Scientist: The target is a bacterial cell wall-binding protein, with this sequence: MSNTAFAAGWQKDNTGWWWQNDNGSYPSNTWQWVDGNHDGVSECYYFDGNGYMLANTTTPDGYVVNADGAWVVSGTVQTKAAEAQTATENQEQSSVDIYGNYVNPYGEVITLTNENGALILRYYEDKGGEMEILASAMQKVNDTTYQSTTYEAVNIKFTNNTTFTFYDGIVYTKQ

The starting minibinder is: QPLIILYSFKIEDAKGNIREVDFESEDPNLRDALEEFLQQYPAEANQKVTISVKEELPKGAAAAQ

Predicted starting complex, target first:
Amino acid sequence: MSNTAFAAGWQKDNTGWWWQNDNGSYPSNTWQWVDGNHDGVSECYYFDGNGYMLANTTTPDGYVVNADGAWVVSGTVQTKAAEAQTATENQEQSSVDIYGNYVNPYGEVITLTNENGALILRYYEDKGGEMEILASAMQKVNDTTYQSTTYEAVNIKFTNNTTFTFYDGIVYTKQ
Amino acid sequence: QPLIILYSFKIEDAKGNIREVDFESEDPNLRDALEEFLQQYPAEANQKVTISVKEELPKGAAAAQ
Repeated sequence: MSNTAFAAGWQKDNTGWWWQNDNGSYPSNTWQWVDGNHDGVSECYYFDGNGYMLANTTTPDGYVVNADGAWVVSGTVQTKAAEAQTATENQEQSSVDIYGNYVNPYGEVITLTNENGALILRYYEDKGGEMEILASAMQKVNDTTYQSTTYEAVNIKFTNNTTFTFYDGIVYTKQ
Repeated sequence: QPLIILYSFKIEDAKGNIREVDFESEDPNLRDALEEFLQQYPAEANQKVTISVKEELPKGAAAAQ
């Protein structure tokens, strides 16, 4: 007994681009690595709830995609060695709400907010007679790590859903 | 300590341009005053906001009774 199969490939309609799997299905609400030109190098794309590739935006799970839809970190397209086109790597994109106030053992606060679809980190620093807040747009670089798009040293690395380590090594816990 | 504090806020954008905004508060704590300011004027992405005390004023003679 044989199943009818489609060739996996990029498809376009009036709404946008989408990827059709060998069985006629398509990814939705997920990331997929695609080697569309079969050169051994894949780029990663996000497909919305209707299966359309997002481009030139921040995805719902916090990553940035360029005008071609490819995942970028600080403007650099992320790539990997090609794998099977139909392999479903569900990055389990937990819907955990990471927004809120996080406090360290010294009472210092980092605040994470969603501002028009962008993750904004605000960090307070006491500079002896002055107080400074740094606000930075953040970009997801993997399942646990967010990197500032402007301040190269600034990152946070989650160890669980309520706890992250700031780039200075200090642990912050969600209030 | 019923003072009126005139704070200076320096707002530096990602390119290093600075503008200053004056802000009055009764709160002598720099962090609390900064948070009060930010509730009205949230720090935009890729900005640094620095607060310092510019001037302290007594609330007036009624507090001397």

All structures here, and all verdicts on whether a change helps or hurts binding, are computed rather than measured.

What do the binder mutations R31M, A43R, A45P and Q47R do together? Arg31 rests on target Met131, the backbones of Ala43 and Gln47 hydrogen-bond to target Arg122 and Ala135 respectively, and Ala45 grazes the surface.

Colleague: The mutant is expected to be a weaker binder, with no reliable bound arrangement. Proline may strain the loop, or Arg43 may repel target Arg122, but the effects can't be separated.

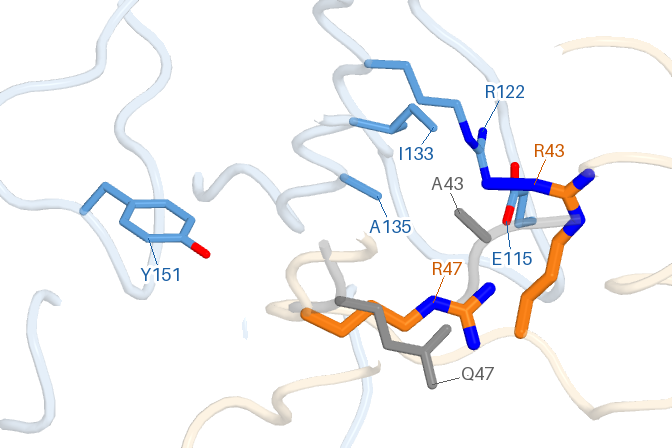
Q47R and A43R near target Arg122, Ile133 and Ala135, with old side chains gray, new ones orange and target residues blue. Here and below, any dashes link polar atoms that lie close in one sampled model; the description keeps to bonds found in a majority of the models.

Scientist: And E35M with N46M? Glu35 lies against target Tyr124, while Asn46 hydrogen-bonds to target Ala135, Ala137, Thr150 and Tyr151.

Colleague: Predicted affinity falls, and the placement becomes uncertain. Methionine can't reproduce asparagine's side-chain hydrogen bonds, which may explain it.

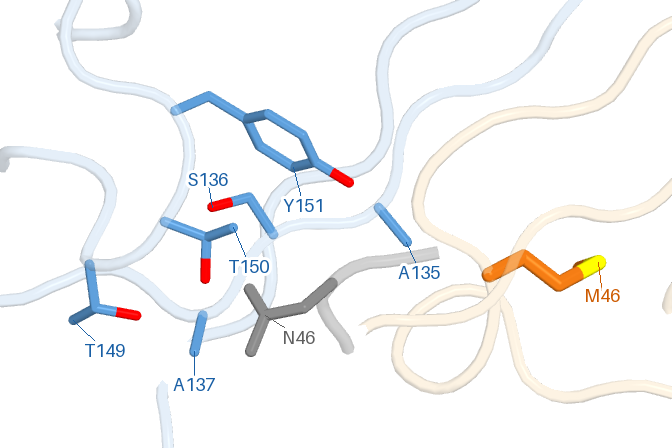
N46M, overlaid on the earlier pose, near target Ala135, Ala137, Thr150 and Tyr151.

Scientist: What about R31K, E44Y, N46L and Q47F? Glu44 only brushes target Ala135, where the backbones of Asn46 and Gln47 pair.

Colleague: That set is computed to be unfavorable, leaving no dependable pose. Position 46 again loses its polar group, though the other mutations could contribute.

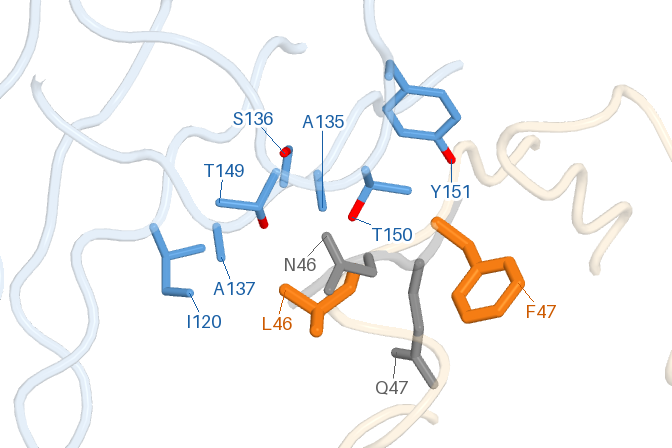
N46L and Q47F near target Ala135, Ala137, Thr150 and Tyr151.

Scientist: Take R31Y and K48I. Arg31 contacts target Met131, and Lys48 lies on target Glu132.

Colleague: The pair is predicted to be harmful, and the docking is unresolved. Isoleucine gives up a positive charge beside Glu132, and tyrosine may fit less readily than a flexible chain.

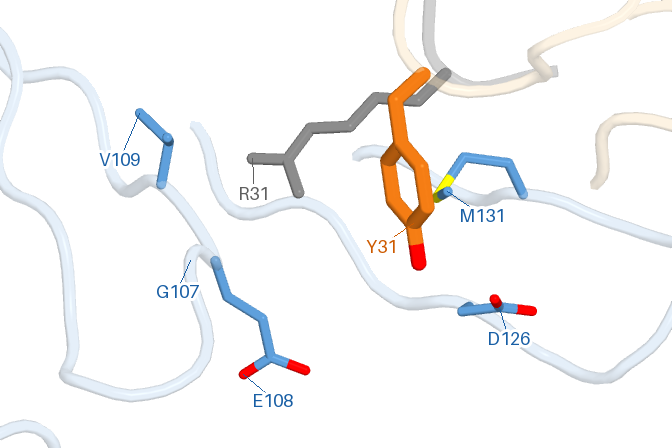
R31Y, overlaid on the earlier pose, near target Glu108, Asp126 and Met131.

Scientist: How do P42W and I51D fare? Pro42 has no lasting contact, while Ile51 meets target Met131 through both backbone and side chain.

Colleague: A weaker binder is expected, with no trustworthy pose. A charge against greasy methionine is plausibly costly, and losing proline may loosen the loop.

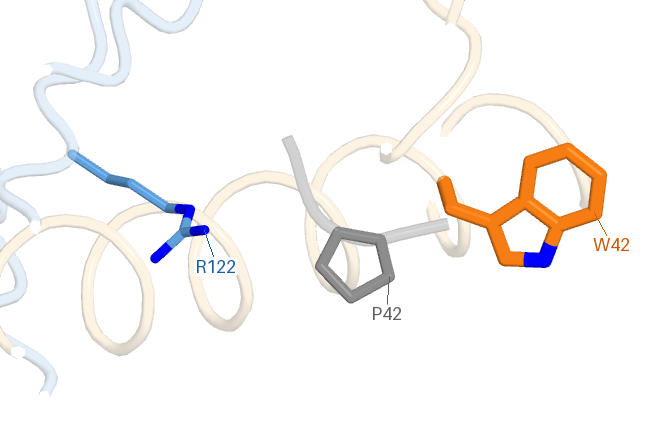
P42W, overlaid on the earlier pose, near target Arg122.

Scientist: Suppose it's V49T and I51N. These strand residues pair with and press against target Ile133 and Met131, respectively.

Colleague: Predicted affinity drops, and the binder finds no definite position. Both mutations put polar groups against hydrophobic partners, probably weakening the packing that supports the paired strands.

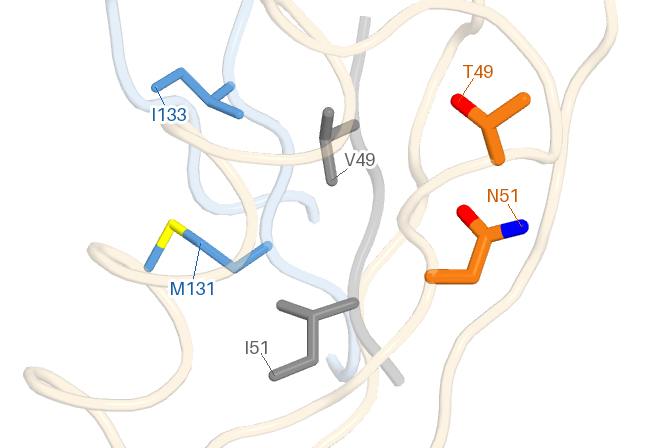
V49T and I51N, overlaid on the earlier pose, beside target Ile133 and Met131.

Scientist: What happens with Q40E and N46D? Gln40 makes no steady contact, and Asn46 has its hydrogen-bond network around target Thr150.

Colleague: This mutant is expected to be a stronger binder and becomes the current lead. Asp46 keeps the bonds to target Ala135, Ala137, Thr150 and Tyr151, while Glu40 stays free. Aspartate is asparagine's size and may accept hydrogen bonds more strongly, but neither mutation is tested alone.

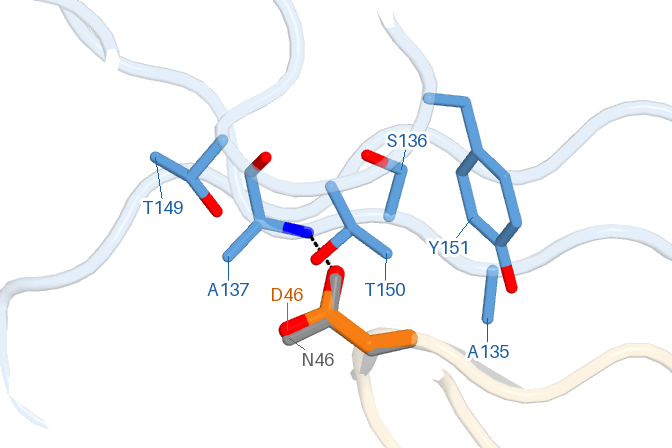
N46D among target Ala135, Ala137, Thr150 and Tyr151.

Scientist: On that lead, what of E35F and V49L? Glu35 now only skims target Tyr124, and Val49 sits on target Ile133.

Colleague: They are predicted to be very harmful, with no credible pose. Leucine is bulkier and less inclined to form strands than valine, which may matter, as may the added ring.

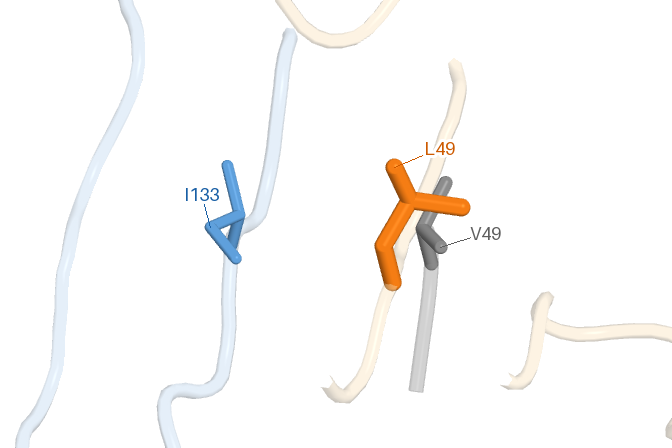
V49L beside target Ile133.

Scientist: And E35K with L38F? Alongside Glu35's light contact, Leu38 nestles against target Tyr124 and Ile133.

Colleague: Predicted affinity falls sharply, and the complex is poorly defined. Phenylalanine may crowd the helix against the target, or the charge reversal may be responsible.

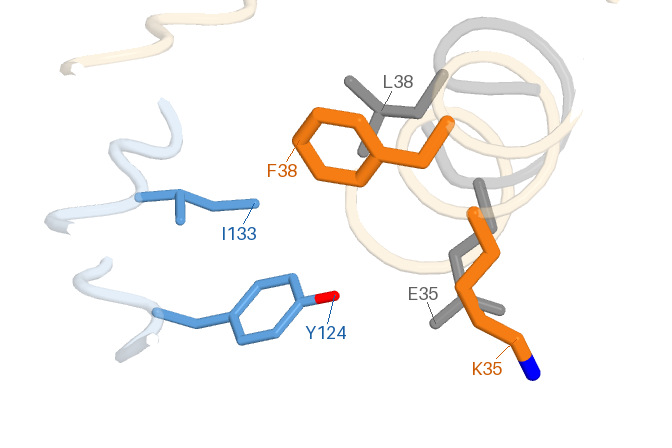
L38F and E35K near target Tyr124 and Ile133.

Scientist: Consider A14Y and I51L. Ala14 grazes target Thr150, and Ile51 pairs with and leans on target Met131.

Colleague: The combination is computed to be unfavorable. Tyr14 still only grazes Thr150, and Leu51 keeps its backbone bond and packing, so the contacts don't explain the decline.

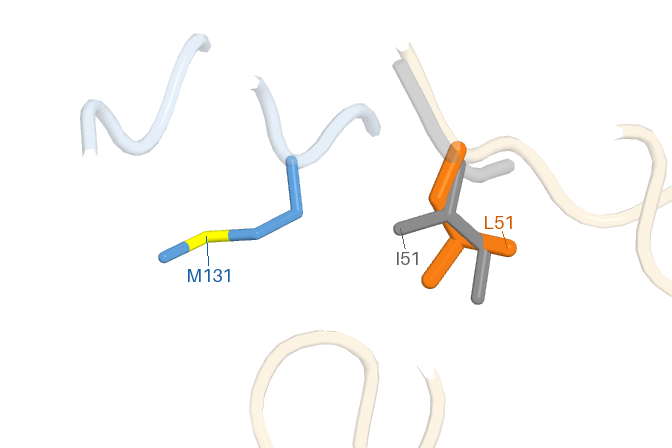
I51L beside target Met131.

Scientist: What do L30Q and A45Y do? Leu30 covers target Gly129 and Glu130, while Ala45 lightly meets target Ile120, Ala135 and Ala137.

Colleague: A much weaker binder is expected, without a settled pose. Glutamine makes a hydrophobic contact polar, and tyrosine may be too large for alanine's space.

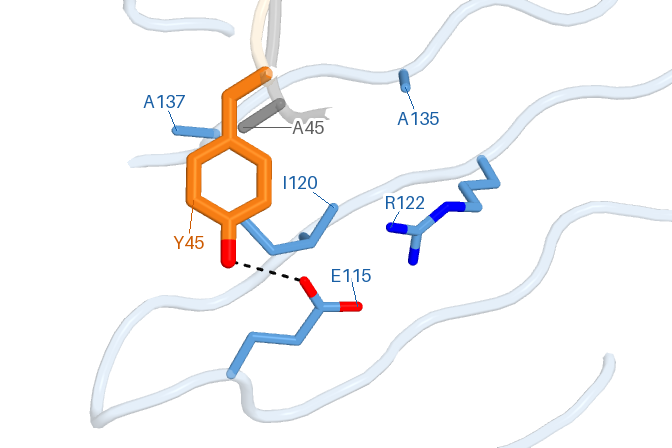
A45Y near target Ile120, Ala135 and Ala137.

Scientist: How about L30F and V49I, at the contacts with target Gly129 and Glu130, and with target Ile133?

Colleague: That is computed to be strongly unfavorable, and the placement is unreliable. Both residues stay hydrophobic but grow, suggesting that fit matters at one or both sites.

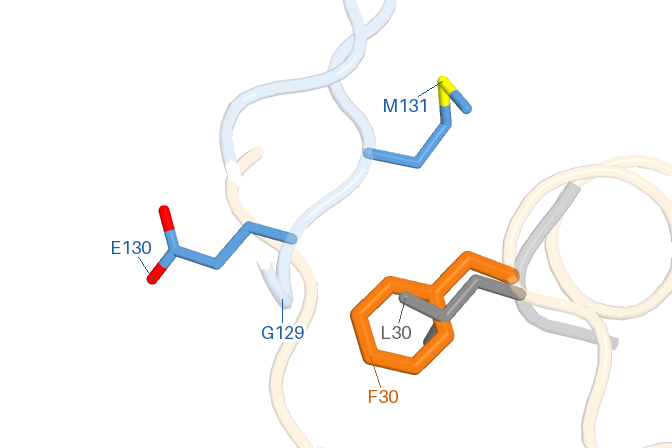
L30F, overlaid on the earlier pose, near target Gly129, Glu130 and Met131.

Scientist: What about I4T, R19I, E24I and R31K? Only Arg31 holds a steady contact, with target Tyr124 and Met131.

Colleague: Together they are predicted to be helpful, making this the current lead. Lys31 keeps both contacts, and the others remain off the interface. Isoleucines at 19 and 24 may stabilize their strand. R31K also appeared in a losing mutant, so it can't be singled out.

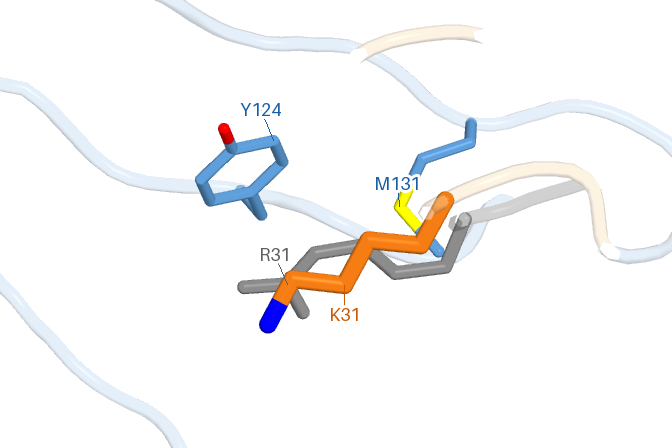
R31K beside target Tyr124 and Met131.

Scientist: And P2N with F9I? Neither Pro2 nor Phe9 touches the target consistently.

Colleague: Predicted affinity rises substantially, and the current lead takes on both mutations. Neither new residue makes steady contact. Elsewhere, binder Thr50 gains packing on target Glu132, while binder Glu35 loses a hydrogen bond to target Tyr124. The effect is presumably indirect, perhaps through the binder's own fold.

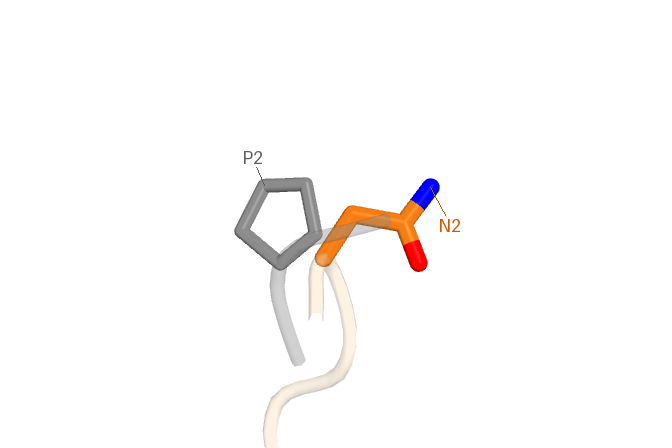
P2N, with no target residue close enough to draw.

Scientist: What comes of A14P, E44Y, A45S and D46L? Asp46 makes the hydrogen-bond network. Ala14 brushes target Thr150, and Glu44 and Ala45 skim the area around target Ala135.

Colleague: This is expected to be a far weaker binder, and its pose shifts. Leu46 rests on target Ile120, Ala135 and Ser136 but loses the hydrogen bonds. Pro14 and Tyr44 lack steady contacts, and binder Leu38 leaves target Tyr124. New bonds from binder Glu12 to target Tyr151 and binder Glu35 to target Tyr124 apparently don't compensate. The lost network is a likely cause, consistent with the earlier hydrophobic replacements at 46.

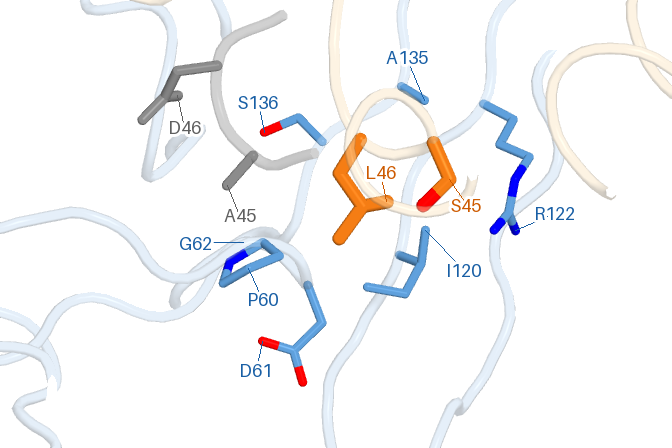
D46L and A45S near target Ile120, Ala135 and Ser136, with the old binder overlaid on the new pose.

Scientist: And K31R, L34D, E35Y and E44R? Leu34 sits among target Tyr124, Met131, Glu132 and Ile133. Lys31 and Glu35 also meet Tyr124, and Glu44 brushes target Arg122.

Colleague: Predicted affinity falls steeply, with no convincing pose. Aspartate in a largely hydrophobic patch beside Glu132 is the main suspect, though it isn't isolated.

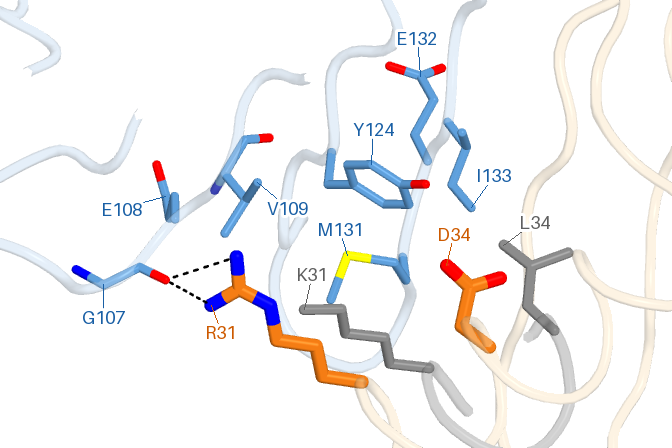
L34D and K31R near target Tyr124, Met131, Glu132 and Ile133.

Scientist: Which design comes out best overall?

Colleague: The one carrying P2N, I4T, F9I, R19I, E24I, R31K, Q40E and N46D, expected to be a much stronger binder than the start, with a confidently modelled interface. Its sequence is: QNLTILYSIKIEDAKGNIIEVDFISEDPNLKDALEEFLQEYPAEADQKVTISVKEELPKGAAAAQ

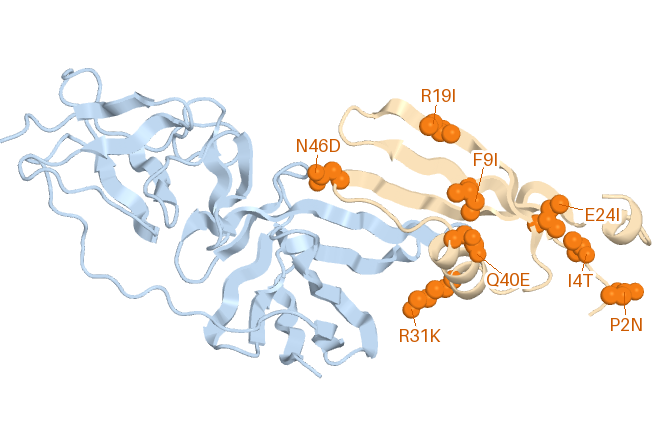
The final complex, with the target pale blue, the binder pale orange and the mutated side chains as orange spheres.

Scientist: So what does this target want from a binder?

Colleague: The predictions favor a binder strand, residues 46 to 51, paired with target Met131, Ile133 and Ala135. They favor a short hydrogen-bond acceptor at 46, with aspartate in the best design, and the branched hydrophobic Val49 and Ile51. Binder Lys48 and Thr50 meet target Glu132. On the binder's helix, leucines at 30, 34 and 38 cover the patch around target Tyr124, Met131 and Ile133, flanked by the long, charged Lys31 and Glu35.

They disfavor a greasy residue at 46, polar groups at 30, 34, 49 or 51, and extra bulk at 30, 38, 45 or 49. Positions away from the interface also appear worth varying. Since every mutant combines mutations, these preferences remain inferences.